Antibody variants against a nuclear transport factor 2 family protein

How can one binder satisfy a surface that mixes arginines and aspartates with greasy side chains? Charged groups need partners when they leave water, while nonpolar ones need a close fit. A largely helical site on a bacterial nuclear transport factor 2 family protein poses both problems to an antibody Fv.

Target: MTVLFDDRSDDELLLIFEPMMENCLAGSNEIDHARHVRDFTDRLRNIVTRENLESQCADYQPRLGRFGKREFVCLFRRESSVAVVWRQFFTNSEDEFVNQANFVLVDGRVLIDHCLVC

Starting Fv: VH: QVQLQESGAGLVKPSETLSLTCGVAGGSISGYYWSWIRQPPGKGLEWIGEIDASGLTIYNPSLKSRVTISVDTSKSQFSLKLSSVTAADTAVYYCARANSLGQTLPILDYWGQGTLVTVSS VL: DIQMTQSPSILSASVGDRVTITCRASQSIGGFLAWYQQKPGKAPTLVIYDASTLHSGVPSRFSGTESGTEFTLTISSLQPDDFATYYCQQYLSFPWTFGQGTKLEIK

Predicted complex (target, then binder):
């Protein structure tokens, strides 16, 4: 069921997606698993366990610091999802990273079914 | 039409645990977020925290060390426990549903009637 | 935490008046602002969400606007049923926070 995504402009979609990604990254910054996975599908929650998050944070935070500024690059509309790409920065690095996420509609709720920063 | 009803003891002694249950009728626990909010007499509203059907919780940092929210999907109920209460915890306690109206961020669209809990010796 | 500051704290008005209540967020909340009406002894009820969208069943005399971090609730022609306390709430960032309230009283 993707009709409502098709009825929304890119800017309207981003009004919904941006706060969801902001919350997701804030959860990672705080190493707060419940906050991090709040808007994930059940599938993604099963992949991103508390141990998984803690391991990722132990790796990136000493090297890169915290997630910081995020700049919209583009979005891709699919039959049943919308993928979004942002330019992502960390507080202790000058490098630019790719932040990608896939948003789906499940029983009227907008959820994250994929997310990756690389 | 979903209906929410708070229940529990209206009087709690200092240092003990406040315990409330919200019954959910006319709708499913699944697919929504469920919140507790409180309002001290004559004062404003404070969000306590939320839970979903999987049991995943997010708490207000100001209360996180003392609060536990739980869900029993088989009984269509979710609950609040607040430990080590003082007079400052005297308030009307509300349960509420958070729903994504029009595919936006979840908003508290239905509230229970509220129940006053007084902390007094 | 995002602080929500309402003004005025108390507003006295007569039936038929146009009234405006203001809420300011301490930082950008992207239009994710709700208004609630609360009558004495009752739970809050949702009036407006997403800053300007009327909730189902709310009379068209209610409206909301946003400008930057400043949000308004306007009642175009005050009715007896509208005397209540009004709260704004942001739902962008946890913890969710409410304004301290504006009591709308009969003059």
């Amino acid at each position: 069921m993707t009709v409502l995504f098709d009825d929304r402009s890119d800017d309207e979609l981003l009004l919904i997606f941006e706060p969801m990604m902001e919350n997701c990254l804030a959860g990672s910054n705080e190493i707060d698993h419940a906050r991090h996975v709040r808007d994930f599908t059940d599938r993604l929650r099963n992949i991103v366990t508390r141990e998984n998050l803690e391991s990722q944070c132990a790796d990136y935070q000493p090297r890169l610091g915290r997630f910081g500024k995020r700049e919209f690059v583009c979005l891709f509309r699919r039959e049943s999802s919308v993928a979004v790409v942002w330019r992502q920065f960390f507080t202790n690095s000058e490098d630019e990273f790719v932040n990608q996420a896939n948003f789906v509609l499940v029983d009227g709720r907008v959820l994250i079914d994929h997310c990756l920063v690389c | 039409q979903v209906q929410l009803q708070e229940s529990g003891a209206g009087l709690v002694k200092p240092s003990e645990t406040l315990s409330l249950t919200c019954g959910v009728a006319g709708g499913s626990i699944s697919g929504y977020y469920w919140s507790w909010i409180r309002q001290p007499p004559g004062k404003g509203l404070e969000w306590i925290g939320e839970i979903d059907a999987s049991g995943l919780t997010i708490y207000n940092p100001s209360l996180k060390s003392r609060v536990t929210i739980s869900v029993d999907t088989s009984k269509s109920q979710f609950s609040l426990k607040l430990s080590s209460v003082t007079a400052a915890d005297t308030a009307v306690y509300y349960c509420a549903r958070a729903n994504s109206l029009g595919q936006t961020l979840p908003i508290l669209d239905y509230w229970g009637q509220g129940t006053l809990v007084t902390v007094s010796s | 935490d995002i602080q929500m500051t309402q003004s005025p704290s108390i507003l006295s008005a007569s039936v038929g008046d146009r009234v405006t209540i203001t809420c300011r967020a301490s930082q950008s909340i992207g239009g994710f602002l709700a208004w609630y009406q609360q009558k004495p002894g009752k739970a809050p009820t949702l009036v407006i969400y997403d800053a300007s969208t009327l909730h189902s069943g709310v009379p068209s005399r209610f409206s909301g606007t946003e400008s930057g971090t400043e949000f308004t609730l306007t009642i175009s022609s005050l009715q007896p049923d509208d005397f209540a306390t009004y709260y704004c709430q942001q739902y962008l960032s946890f913890p969710w926070t409410f304004g301290q309230g504006t009591k709308l009283e009969i003059k």

All structures and outcomes here are computed, not measured, with each mutation's effect inferred from a predicted interface. Numbering is sequential along each chain, and binder residues are marked heavy or light. Each variant is compared with the parent, the best design so far.

1. How does heavy I58D alter predicted recognition of the target? Result: Recognition worsens sharply. In the parent, this CDR-H2 isoleucine rests against target Arg35 and Arg38; with aspartate, the binder cannot be placed reliably. An acid looks attractive beside arginines, but their hydrocarbon stems probably need a nonpolar partner here.

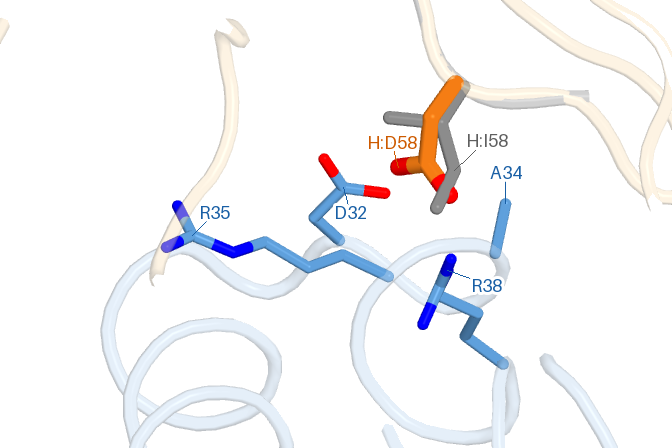
Heavy I58D is laid onto the parent's pose, with the old side chain gray, the new one orange, and target Asp32, Ala34, Arg35 and Arg38 blue. In every panel, a dashed line is a polar contact in that particular model; the text follows the consensus of the predictions, so the two can differ.

2. If you tried heavy Y33D, what would you expect for binding? Result: A large predicted decline. Heavy Tyr33, in CDR-H1, lies against target Arg38 and Arg109 and hydrogen-bonds to Asp39, Arg109 and the Arg38 backbone. The variant's placement is uncertain, and aspartate is probably too short to do these jobs.

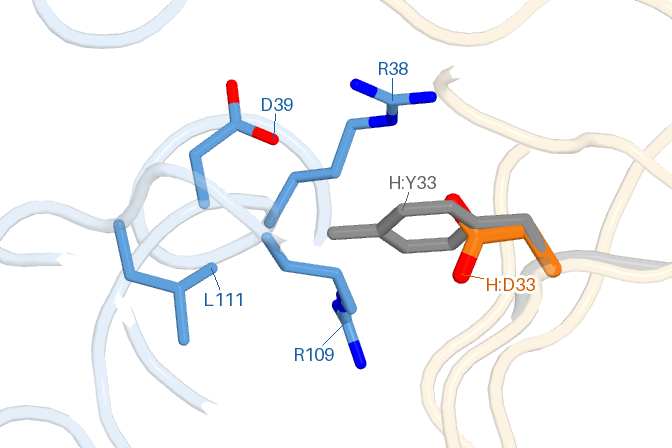
Heavy Y33D is laid onto the parent's pose beside target Arg38, Asp39, Arg109 and Leu111.

3. Does light L92G give better predicted affinity than the parent has? Result: No, much poorer. Light Leu92, in CDR-L3, covers target Pro19. Glycine removes that nonpolar side chain and may loosen the loop, and no dependable complex emerges.

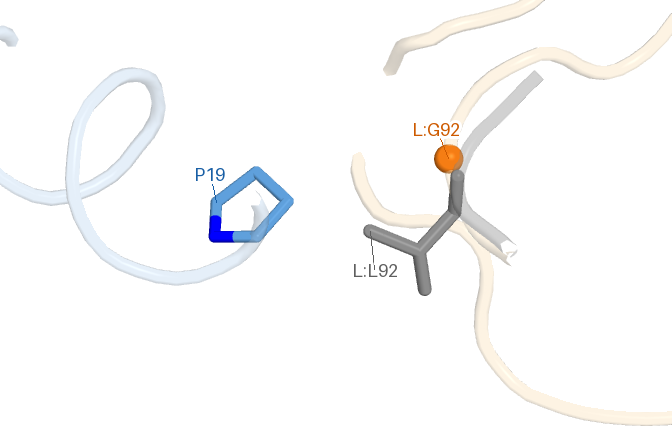
Light L92G is shown with target Pro19.

4. Is heavy I58L harmful or helpful to the modelled complex? Result: Very harmful. Leucine is as greasy as isoleucine, yet the binder's position becomes uncertain. Together with variant 1, this suggests that the fit against target Arg35 and Arg38 depends on isoleucine's particular branching.

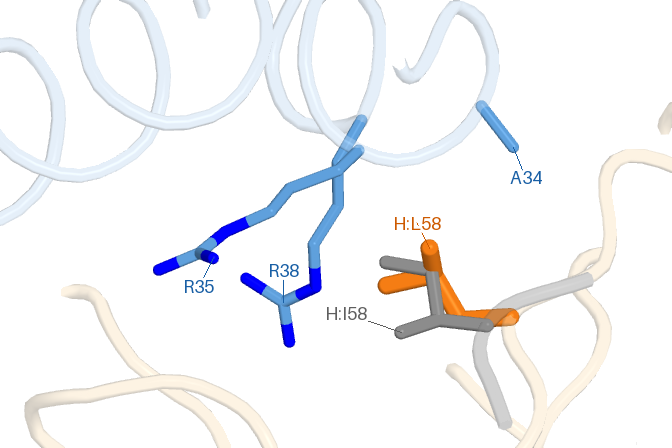
Heavy I58L is shown with target Ala34, Arg35 and Arg38.

5. What does heavy Y33F do to the computed strength of the complex? Result: Weakens it greatly. Phenylalanine keeps the ring but lacks the hydroxyl for hydrogen bonding to the target. No reliable arrangement is found, suggesting that the ring alone is insufficient.

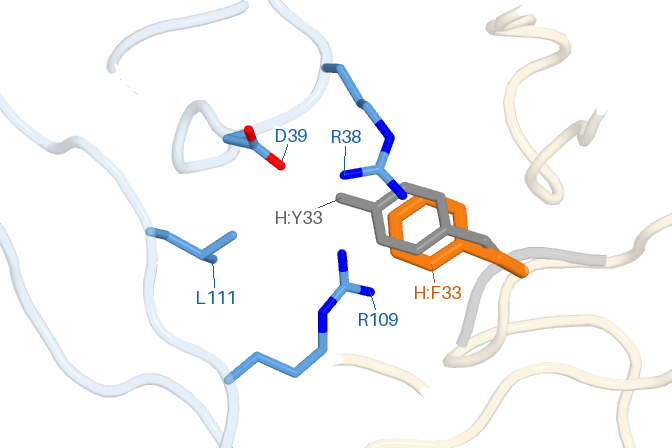
Heavy Y33F appears beside target Arg38, Asp39, Arg109 and Leu111.

6. What verdict would you give heavy D52T? Result: Unfavourable; predicted binding goes down. Heavy Asp52, in CDR-H2, forms a salt bridge with target Arg45. Neutral threonine cannot pair charges, a likely cause, although the variant's structure is too uncertain to inspect.

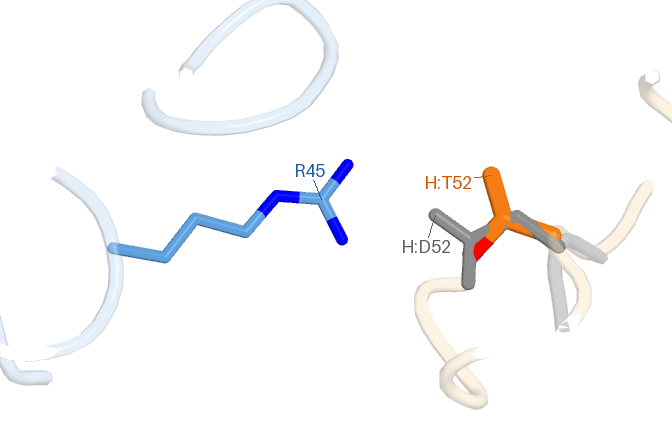
Heavy D52T is laid onto the parent's pose beside target Arg45.

7. How does heavy Y33E alter modelled recognition? Result: Recognition worsens greatly. Glutamate is longer than aspartate and could in principle pair with target Arg38 or Arg109, but no convincing complex forms. Charge apparently cannot replace tyrosine's ring and hydroxyl.

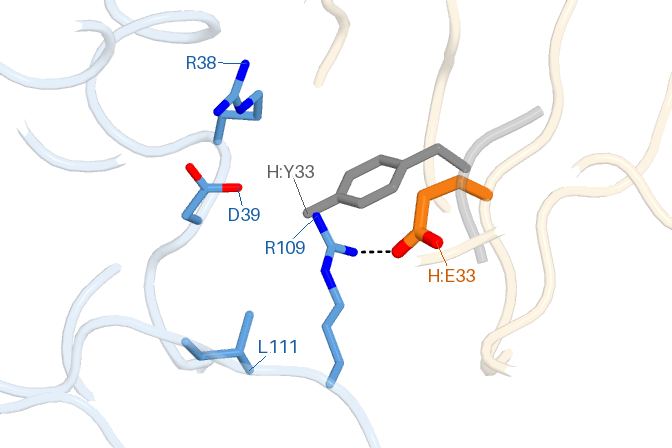
Heavy Y33E is shown with target Arg38, Asp39, Arg109 and Leu111.

8. If you tried heavy Y33S, what outcome would you anticipate? Result: A steep decline in predicted binding. The binder's placement is again doubtful. Serine retains a hydroxyl, but probably holds it too close to the backbone to reach tyrosine's partners.

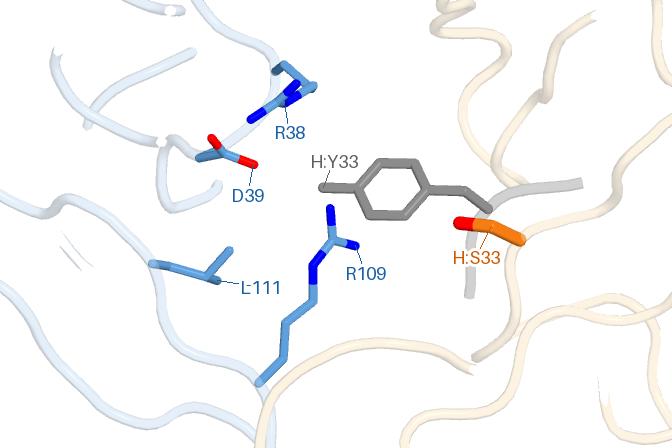
Heavy Y33S appears with target Arg38, Asp39, Arg109 and Leu111.

9. Does heavy A53K give better predicted affinity than the parent has? Result: Yes, better affinity. This CDR-H2 alanine has no consistent target contact, whereas lysine reaches target Asp42 to form a salt bridge. That pairing seems to outweigh a lost contact between heavy Gln103 and target Leu4. This variant becomes the parent.

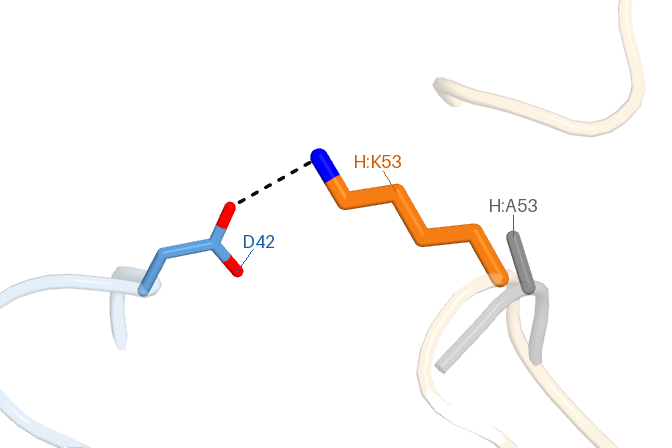
Heavy A53K is shown with target Asp42.

10. Is heavy L105F harmful or helpful to the predicted complex? Result: Harmful. Heavy Leu105, in CDR-H3, sits against target Pro19, while phenylalanine only grazes target Ile16, Gly108 and Val110. The binder shifts, gaining some packing elsewhere, but target Arg38 loses its salt bridge with heavy Glu50 and its packing against heavy Tyr33. The ring may be too bulky for the original fit, and leucine stays.

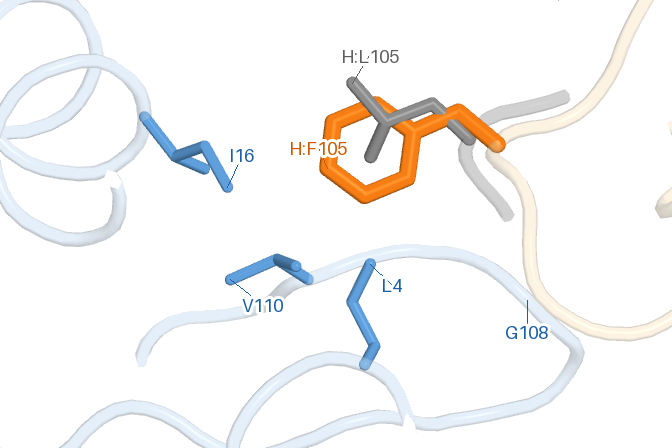
Heavy L105F is shown with target Leu4, Ile16, Gly108 and Val110, the parent laid onto the new pose.

11. What does heavy Y33G do to the modelled strength of the complex? Result: Weakens it severely. Glycine leaves no side chain to meet target Arg38 and Arg109, and the binder finds no trustworthy position. Like the earlier replacements, it points to a need for ring and hydroxyl together.

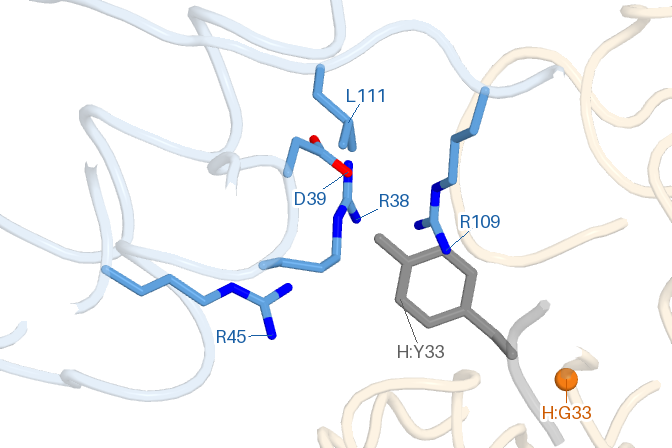
Heavy Y33G appears with target Arg38, Asp39, Arg45, Arg109 and Leu111.

12. What verdict would you give heavy Q103F? Result: Very favourable; predicted binding goes up greatly. This CDR-H3 glutamine touches the target's own Leu105. Phenylalanine instead nestles among target Val3, Phe5, Arg8, Leu13, Ile16 and Val110, and light Phe32 also gains contact with target Ile16. Covering this mostly nonpolar patch probably more than repays a lost hydrogen bond from the heavy Gly102 backbone to target Arg8. The mutation is carried forward.

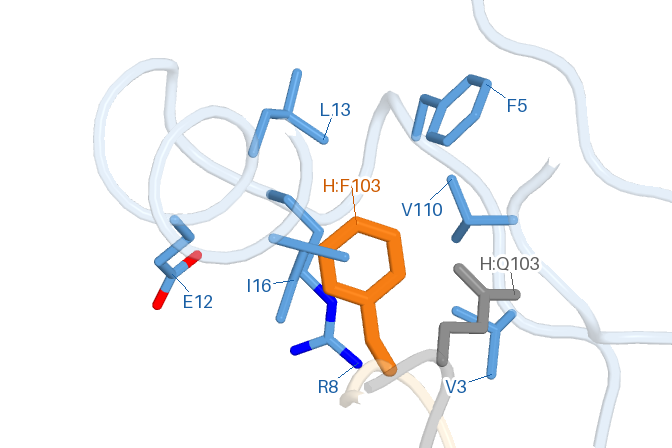
Heavy Q103F is shown with target Val3, Phe5, Arg8, Glu12, Leu13, Ile16 and Val110.

13. How does heavy T57A alter predicted recognition? Result: Recognition improves. At this CDR-H2 position, threonine and alanine both merely brush target Ala34, and neighbouring heavy Leu56 loses contact with target Arg45. The contacts do not explain the gain. This variant becomes the parent.

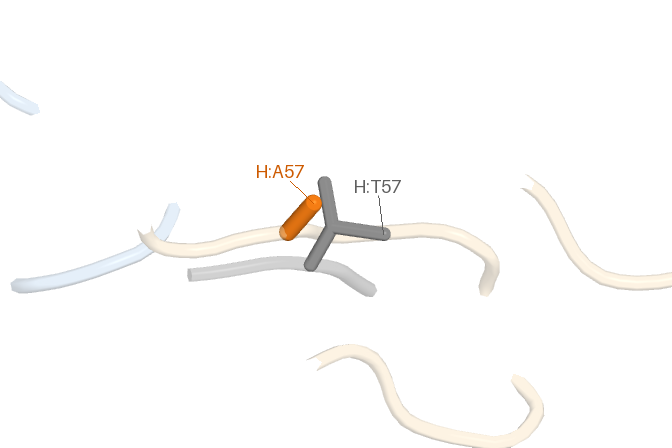
Heavy T57A is shown with no target residue close enough to draw.

14. If you tried heavy D52Q, what would you expect? Result: A decline in computed binding. Glutamine trades the salt bridge with target Arg45 for hydrogen bonds to target Arg109 and the Arg38 backbone. Meanwhile heavy Tyr33 loses its bond to that backbone, heavy Lys53 its bridge to target Asp42, and heavy Ser54 its bond to target Arg45. Read with variant 6, this suggests that aspartate's charge anchors a polar network.

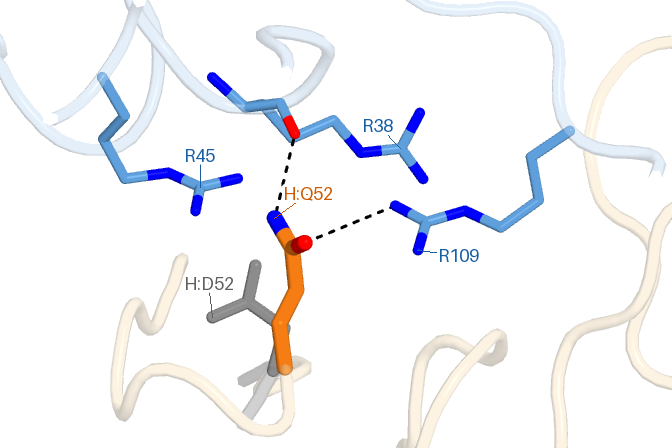
Heavy D52Q appears with target Arg38, Arg45 and Arg109.

15. Does heavy G31E give better predicted affinity than the parent has? Result: No, far poorer. Heavy Gly31, in CDR-H1, has only a glancing contact with target Arg109, and glutamate finds no lasting partner. Contacts explain little here; the loop may need glycine's small size or backbone freedom.

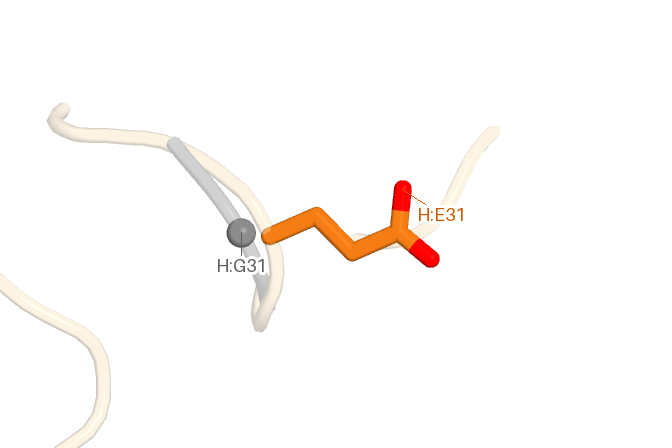
Heavy G31E is shown with the parent laid onto the new pose and no target residue near enough to draw.

16. Is heavy F103V harmful or helpful to the modelled complex? Result: Harmful. Valine still meets target Phe5 and Ile16, and its backbone hydrogen-bonds to target Arg8, but packing against target Arg8, Leu13 and Val110 disappears. It probably fills the patch less completely, and phenylalanine stays.

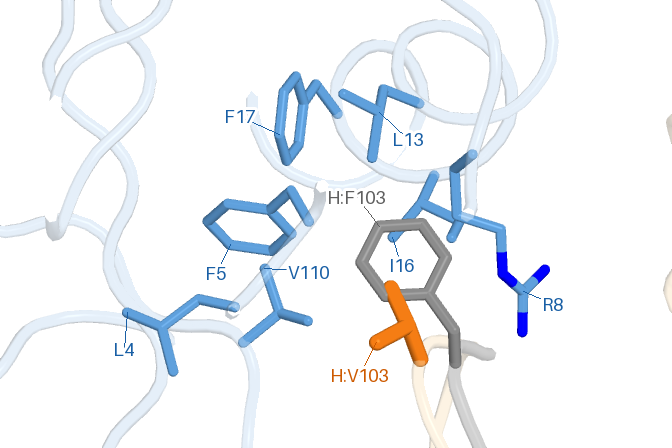
Heavy F103V appears with target Leu4, Phe5, Arg8, Leu13, Ile16, Phe17 and Val110.

The best design overall is variant 13, carrying heavy A53K + T57A + Q103F. Its interface is modelled confidently, and it is predicted to bind far better than the starting Fv.

Final Fv: VH: QVQLQESGAGLVKPSETLSLTCGVAGGSISGYYWSWIRQPPGKGLEWIGEIDKSGLAIYNPSLKSRVTISVDTSKSQFSLKLSSVTAADTAVYYCARANSLGFTLPILDYWGQGTLVTVSS VL: DIQMTQSPSILSASVGDRVTITCRASQSIGGFLAWYQQKPGKAPTLVIYDASTLHSGVPSRFSGTESGTEFTLTISSLQPDDFATYYCQQYLSFPWTFGQGTKLEIK

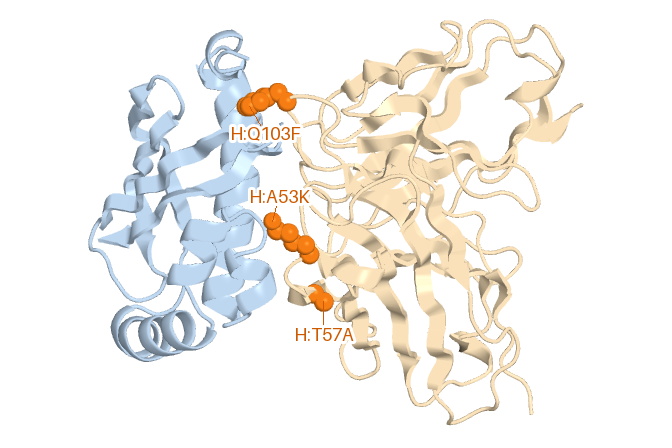
The whole final complex shows the target pale blue and the binder pale orange, with side chains changed from the start as orange spheres.

What does this target want from a binder? Around its charged residues, the predictions favour tyrosine at heavy 33 against target Arg38 and Arg109, and isoleucine at heavy 58 against target Arg35 and Arg38. They also favour matched charges: heavy Asp52 with target Arg45, and heavy Lys53 with target Asp42. Heavy Glu50 and framework Lys64 pair with target Arg38 and Asp32 respectively, though neither is tested by mutation.

On the nonpolar surface, the predictions favour phenylalanine at heavy 103 for the patch around target Phe5, Leu13 and Ile16, and leucines at heavy 105 and light 92 for target Pro19. Heavy Gly31 and Ala57 are preferred for less clear reasons. Avoid adding acids merely because arginines are near, neutralising heavy 52, enlarging heavy 105, or shrinking heavy 103 or light 92. At heavy 33 and 58, even conservative swaps carry a large predicted cost.